Student: How does a small helical binder grip a site that mixes greasy side chains with polar loops, whose hydrogen bonds to water must be replaced?

The target is a bacterial NAD(P)-binding domain-containing protein: MKNIIILGASGNIAKDVFDILVKKNEINLTLFLRNKNRLRNKNVSNCRIIEGDVLDFDQLKEAIAGQDIVYANLAGDLEQMAKNVVKAMHEIGVKKLIFITSINIYNEPVSPILTPYRKAADTIEASDLEYTILRPTWFTIADEVDYEITRKGEPEKGSVISQKSLATFITRIIETPEEYIRENLGINKPNS

The starting minibinder is: GVQEILDDMNVLAWTIQNGDGPVSEETKNKFRKLFKEYREKSTDLELKAIVTESGDYVLEDIS

Structure prediction before any mutation:
């Protein structure tokens, strides 16, 4: 049994990942979000639900306790959120983090709107966590699983990725957490 | 340029789709304005913004 927590569980990608994971017998799933009413239309009867805020360090630390993998699907003050997540995971002793950022966070100069995403990635990379950072391209609703990955330092590729493809890749990392340890990955539809 | 428009749209779309809390009409209108500018300046990829009943934006590749 693996204990998985989803931070930002009301996000569209997080909901897709939830739909895949809830079917798996070997996973205990905890959903962390500010407003549980945003999970309406989801069958959450087999999940632990925690209302809380990533920016509230005590709430976050309590939620992470006993988890094997933290999957962070966050928006907002991403730099501070990443700092809180890293610190809480370190104090509890949880090592595996999956964290979503964005394509183009390493452009020079970086767009001001992307600066918090880059600083979040920098914060995570400076830690001793077994992280996997994902830099997705533009999301589509195409009903397909079709993606390729690039590593940090390689030229970024592509312009789009389906939500289903990203959710599928996240699920793969959760099922095989020894893959992509301390990797920062771009992800896109091939030839896009 | 076009890339700055796309970067702004990407962050707004992520926030709309994955943020916690209701999406304001101001945020939706900012996205619509940027999407119009993107379509006027870009020929490489055509995207269609679909507003769901919940007020989220979903993007569809129509190229």
């Amino acid at each position: 049994m693996k204990n998985i927590i989803i931070l930002g569980a009301s996000g569209n990608i997080a909901k897709d990942v939830f739909d895949i994971l809830v079917k798996k017998n070997e996973i205990n799933l905890t959903l962390f979000l500010r407003n549980k009413n945003r999970l309406r239309n989801k069958n959450v009867s087999n999940c632990r639900i925690i209302e809380g805020d990533v920016l509230d360090f005590d709430q976050l630390k309590e939620a992470i306790a006993g988890q094997d993998i933290v999957y962070a699907n966050l928006a907002g003050d991403l730099e501070q959120m990443a700092k809180n997540v890293v610190k809480a995971m370190h104090e509890i002793g949880v090592k595996k983090l999956i964290f979503i950022t964005s394509i183009n966070i390493y452009n020079e100069p970086v767009s001001p709107i992307l600066t918090p995403y880059r600083k979040a990635a920098d914060t995570i990379e400076a830690s001793d966590l077994e992280y996997t950072i994902l830099r997705p391209t533009w999301f589509t609703i195409a009903d397909e699983v079709d993606y390729e990955i690039t590593r940090k330092g390689e030229p970024e590729k592509g312009s789009v990725i389906s939500q289903k493809s990203l959710a599928t890749f996240i699920t793969r990392i959760i099922e095989t957490p020894e893959e992509y340890i301390r990797e920062n990955l771009g992800i896109n539809k091939p030839n896009s | 340029g076009v890339q700055e428009i796309l970067d702004d749209m990407n962050v707004l779309a992520w926030t709309i789709q994955n943020g916690d809390g209701p999406v304001s009409e101001e945020t939706k209108n900012k996205f619509r304005k940027l999407f119009k500018e993107y379509r006027e300046k870009s020929t490489d990829l055509e995207l269609k913004a679909i507003v769901t009943e919940s007020g989220d934006y979903v993007l569809e590749d129509i190229s």

Tutor: It has to match both shape and polarity. All structures and outcomes here are computed, not measured.

Student: The first round is N18T. The binder's N18, in helix 1, touches target G11 and hydrogen-bonds to N73 and the backbone of N12 and I13.

Tutor: This is predicted to impair binding, and no reliable pose emerges. Threonine probably cannot reproduce the amide's bonds.

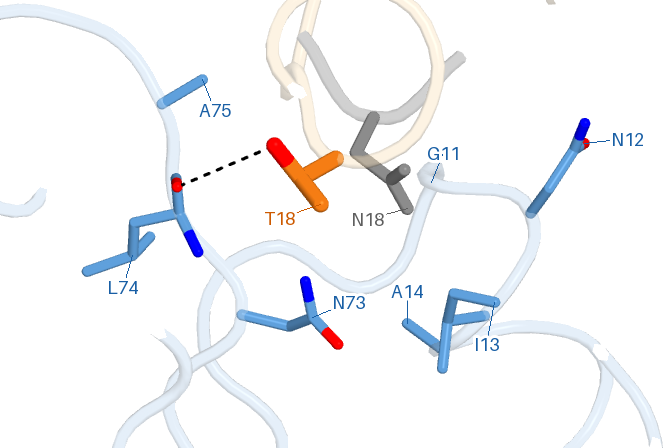
N18T, with the old side chain gray, the new one orange, and target residues including N12, I13 and N73 blue. The close-ups each come from a single predicted structure, whose polar contacts are dashed; the text follows the consensus of the predictions, so the two can differ.

Student: What about E60R, in helix 3? The glutamate has no lasting target contact.

Tutor: It ranks worse, with no dependable placement. The contacts don't explain why.

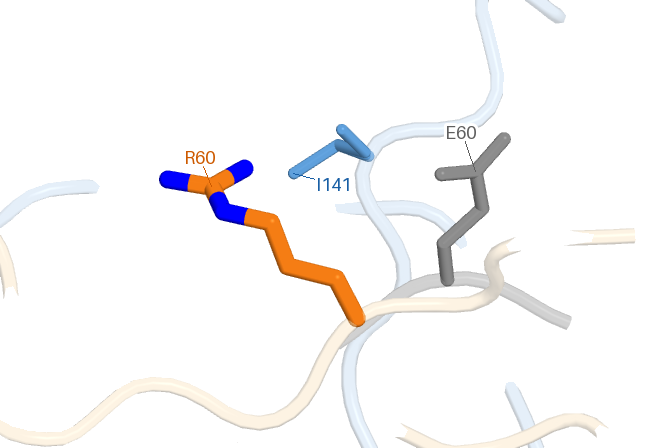
E60R with target I141.

Student: And E60F, making that same glutamate aromatic?

Tutor: That also comes out behind in the prediction, its pose uncertain. Both substitutions remove a negative charge, which might matter indirectly.

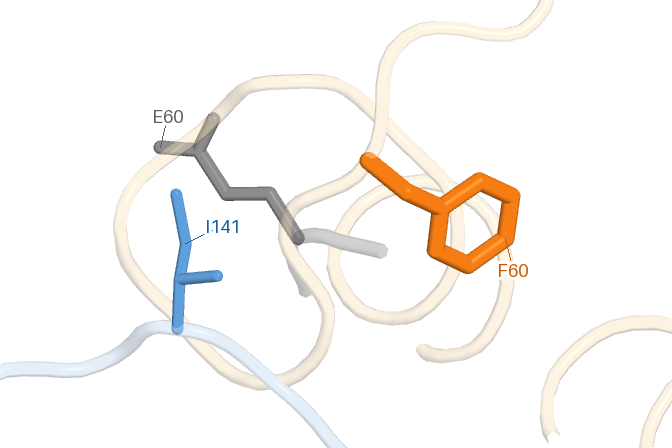
E60F laid onto the parent's pose, with target I141.

Student: Binder W14, in helix 1, nestles against target N73, A75, I100, Y117 and F139 and hydrogen-bonds to L74's backbone. What does W14Q do?

Tutor: It is predicted to bind far worse, without a settled pose. Glutamine can donate a hydrogen bond but probably leaves much of the pocket empty.

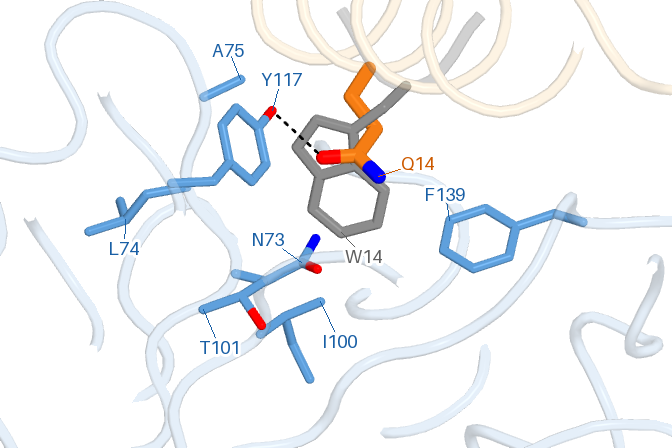
W14Q among target L74, I100, Y117 and F139.

Student: N18Q keeps the amide that bonds to target N12, I13 and N73, but adds a carbon.

Tutor: It is expected to reduce affinity, and its placement is unclear. Taken with threonine, this suggests that both the amide and its reach matter.

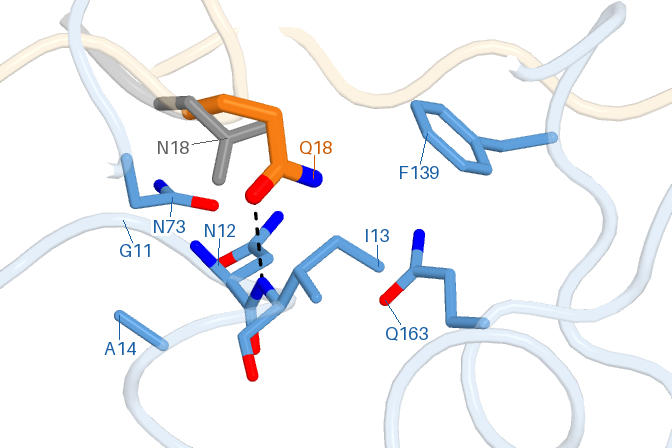
N18Q beside target N12, I13 and N73.

Student: How does R39K fare? That helix 2 arginine has no regular partner on the target.

Tutor: It ranks far better and becomes the parent, the design that carries forward. K39 has no steady partner either. Elsewhere, binder L47 and V51 gain contacts with target S159 and W138 respectively, while binder G21 loses its backbone bond to target R38. The helices may settle differently, though that is an inference.

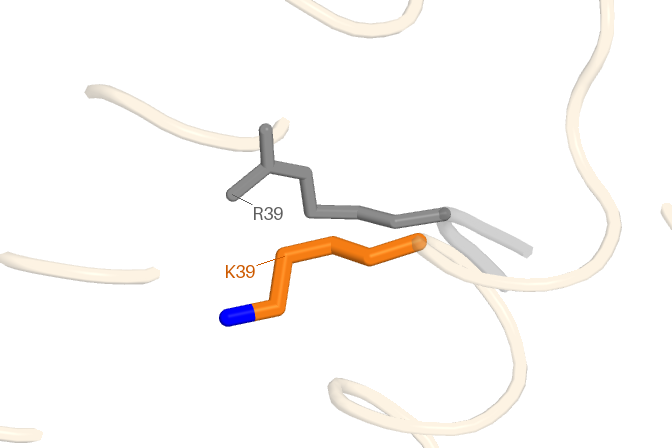
R39K, with no target residue close enough to draw.

Student: In this parent, loop residue D20 hydrogen-bonds to target S10 and R34, rests against L33 and R34, and forms a salt bridge with R38. What about D20N?

Tutor: Predicted binding is much worse. N20 keeps only the packing against R34, although binder D8 gains contact with target I113 and binder N10 bonds to target T137's backbone. This arginine-bearing loop seems to prefer a carboxylate.

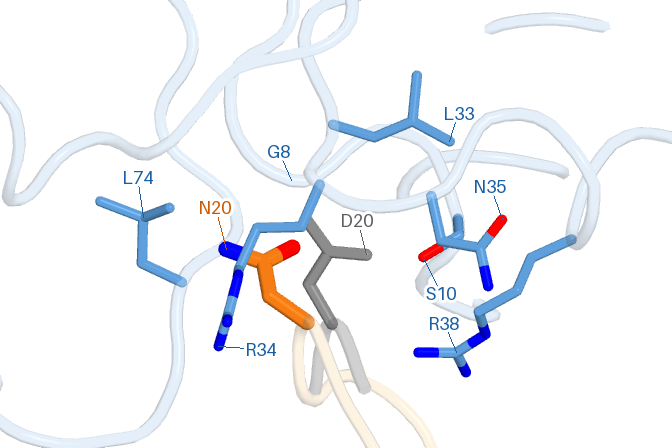
D20N near target S10, L33, R34 and R38.

Student: W14H puts a smaller ring in the pocket lined by target I13, N73, I100, Y117 and F139.

Tutor: It comes out far behind in the prediction, with no trustworthy pose. Histidine offers a ring NH but probably too little nonpolar surface.

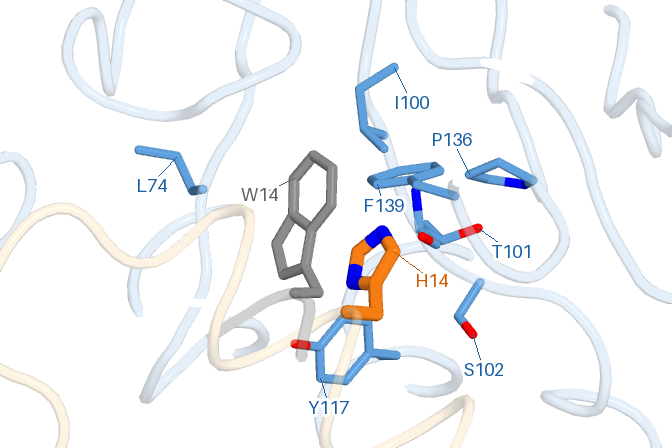
W14H among target L74, I100, Y117 and F139.

Student: E46K reverses a charge in helix 3, at a position without steady target contact.

Tutor: This is expected to reduce affinity sharply. K46 finds no steady partner, and binder L47, V51 and E53 lose their respective contacts with target S159, W138 and I141. The reversal may shift helix 3.

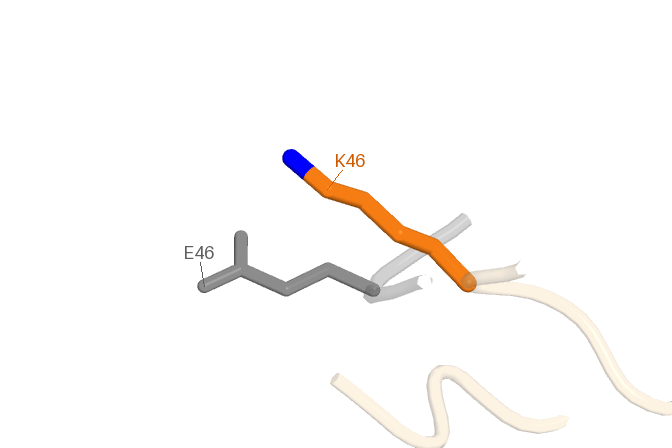
E46K, with the parent laid onto the new pose and no target residue close enough to draw.

Student: And G19Q? This loop glycine's backbone hydrogen-bonds to target R38.

Tutor: It ranks far worse and cannot be placed reliably. The loop may need backbone angles that glycine adopts most easily.

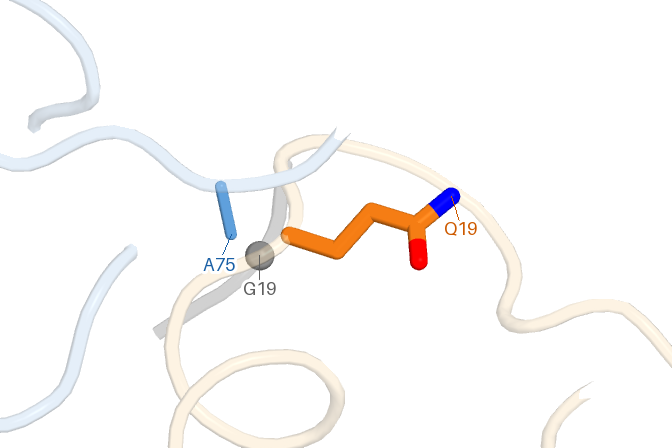
G19Q with target A75.

Student: Binder L6, in helix 1, leans on target W138. What happens with L6Y?

Tutor: Predicted binding is about the same, so the parent stays. Y6 still touches W138 and adds hydrogen bonds to its backbone and that of target S159. These may merely repay the cost of displacing water.

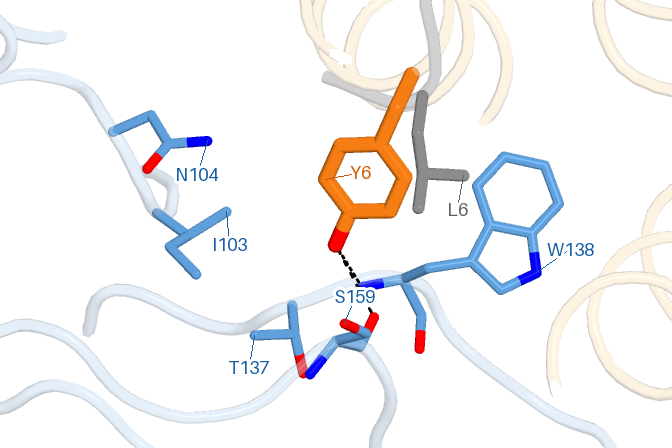
L6Y beside target W138 and S159.

Student: W14F keeps an aromatic ring where tryptophan meets target I100, Y117 and F139 and bonds to L74.

Tutor: It is predicted to impair binding greatly, leaving the pose unresolved. Phenylalanine is smaller and lacks the NH. All three replacements suggest that the pocket wants the whole indole.

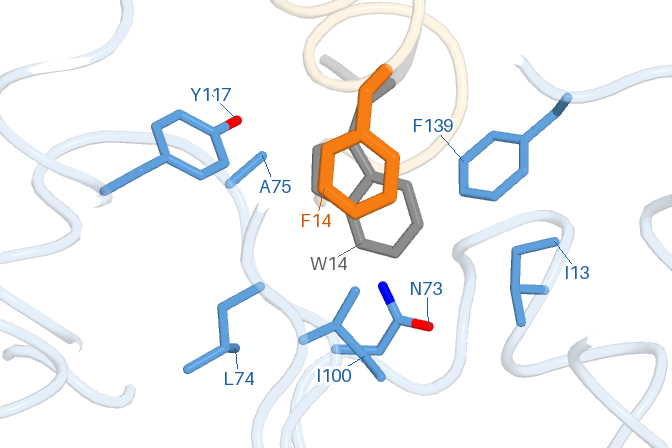
W14F among target L74, I100, Y117 and F139.

Student: What of D7T? That helix 1 aspartate touches and hydrogen-bonds to target N104.

Tutor: The variant falls far behind in the prediction, with no convincing pose. Threonine may miss that bond, and its branched side chain suits helices poorly.

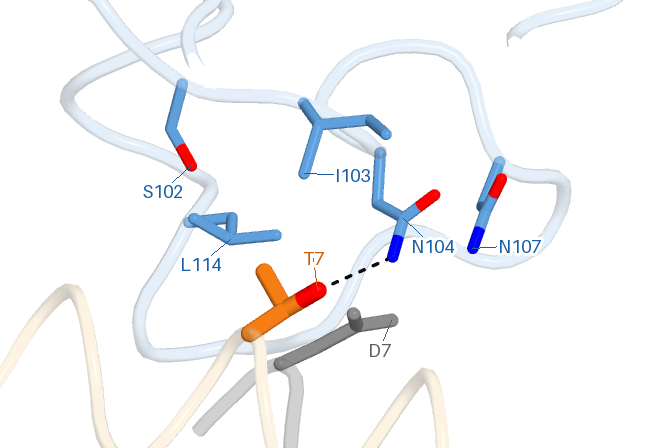
D7T near target N104 and L114.

Student: Binder G55, in helix 3, only grazes target W138. How does G55Y do?

Tutor: It is predicted to bind worse. Y55 makes no lasting target contact, though binder D7 gains one with target L114. The ring apparently adds bulk without useful packing.

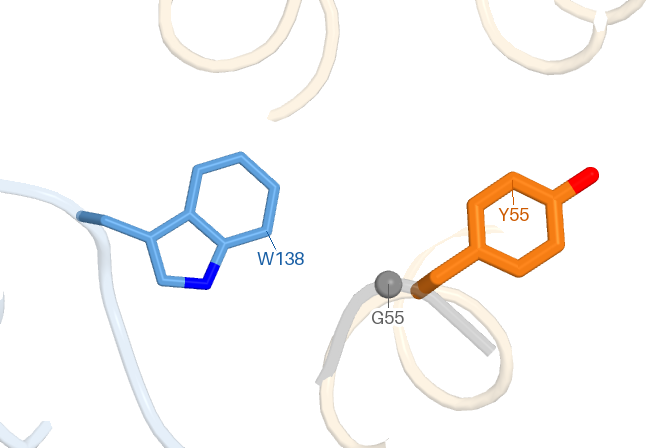
G55Y with target W138.

Student: L6K puts a charge where leucine meets target W138.

Tutor: The ranking hardly moves, and leucine stays. K6 trades that packing for a hydrogen bond to target S159's backbone, while binder D8 loses its bond to target S111. Position 6 appears tolerant.

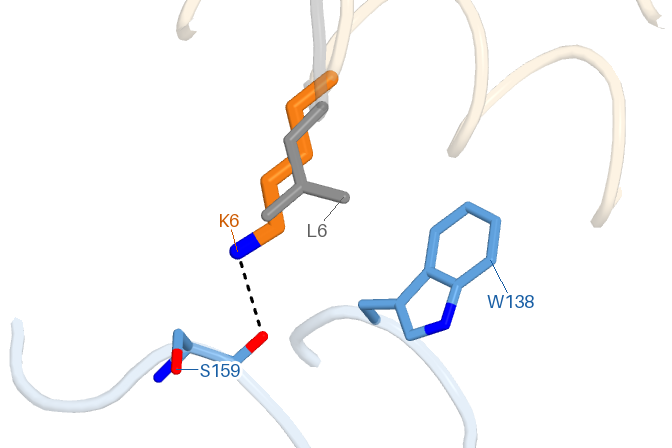
L6K beside target W138 and S159.

Student: Binder Q17, in helix 1, lies against target N12, and their backbones share a hydrogen bond. What about Q17D?

Tutor: Expected affinity drops steeply. D17 only brushes target G11 and N12, and binder Y57 loses contact with target I141. A shorter, charged side chain may disturb the alignment that the backbone bond needs.

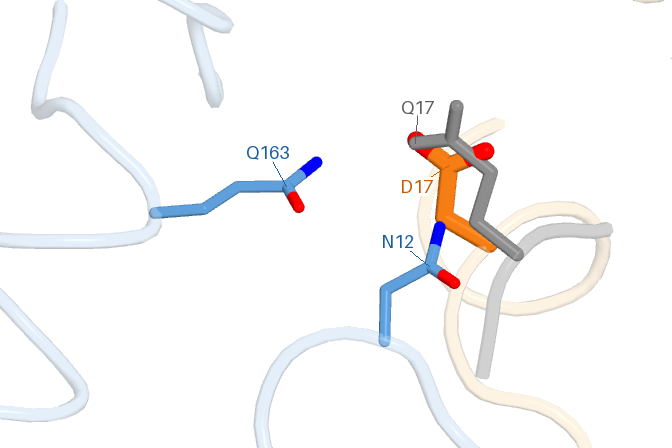
Q17D near target N12 and Q163.

Student: D20W puts a large ring where aspartate engages target S10, L33, R34 and R38.

Tutor: It ranks far worse, and no clear pose forms. Like asparagine, tryptophan removes the charge, and it may also crowd the loop.

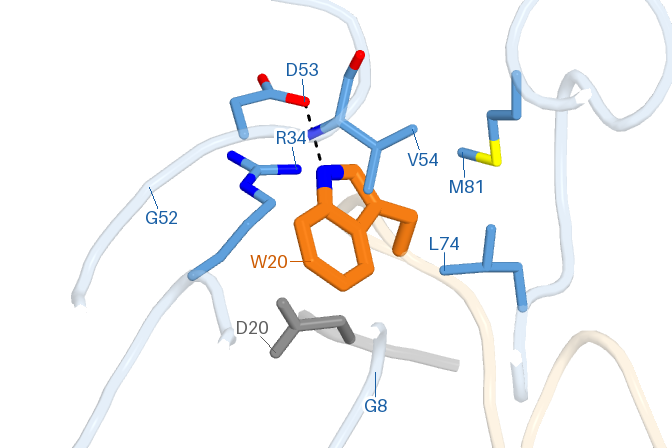
D20W among target R34, D53, V54 and L74.

Student: And Y57K? That helix 3 tyrosine rests on target I141.

Tutor: It is predicted to improve binding and is kept. K57 still meets I141, plausibly through its hydrocarbon stem. Binder D7 and D8 gain packing with target L114 and I113 respectively, and binder N10 bonds to target S102, while binder G19 loses its bond to target R38. The benefit may come from a small resettling of helix 1.

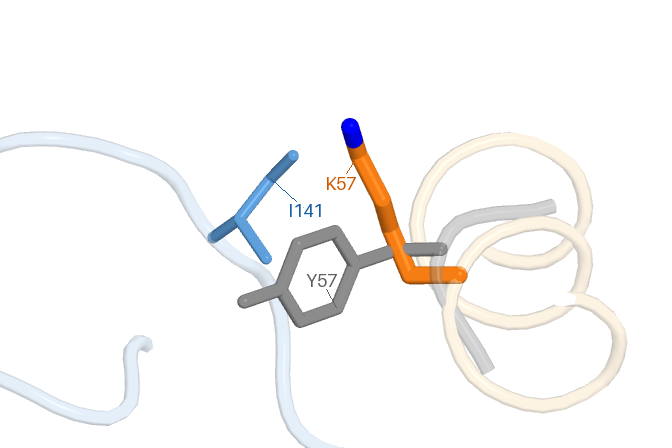
Y57K with target I141.

Student: Which design is best overall?

Tutor: The one carrying R39K and Y57K, which ranks far better than the start and has a confidently predicted interface.

Its sequence is: GVQEILDDMNVLAWTIQNGDGPVSEETKNKFRKLFKEYKEKSTDLELKAIVTESGDKVLEDIS

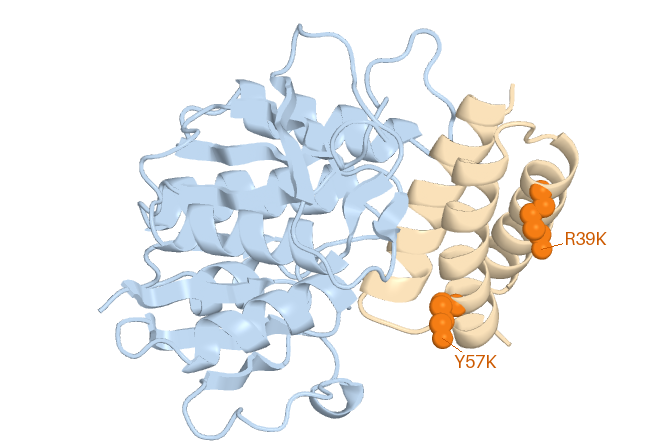
The final complex, with the target pale blue, the binder pale orange, and side chains that differ from the start as orange spheres.

Student: So what does this target want from a binder?

Tutor: The predictions favor an interface carried by helix 1 and the following loop. On the binder, that means tryptophan at 14 to fill the pocket and donate a hydrogen bond, glutamine at 17 and asparagine at 18 against the target's N12 region, glycine at 19, and aspartates at 7 and 20 for polar contacts. Binder M9, A13, F31 and V51 surround target W138 with nonpolar surface, though none is varied here.

They also favor lysine at binder positions 39 and 57, while position 6 accepts leucine, tyrosine or lysine. They disfavor shrinking W14, altering N18's reach, neutralizing D20, putting a bulky ring at G55, and making E46 or E60 positive, even though neither glutamate steadily touches the target.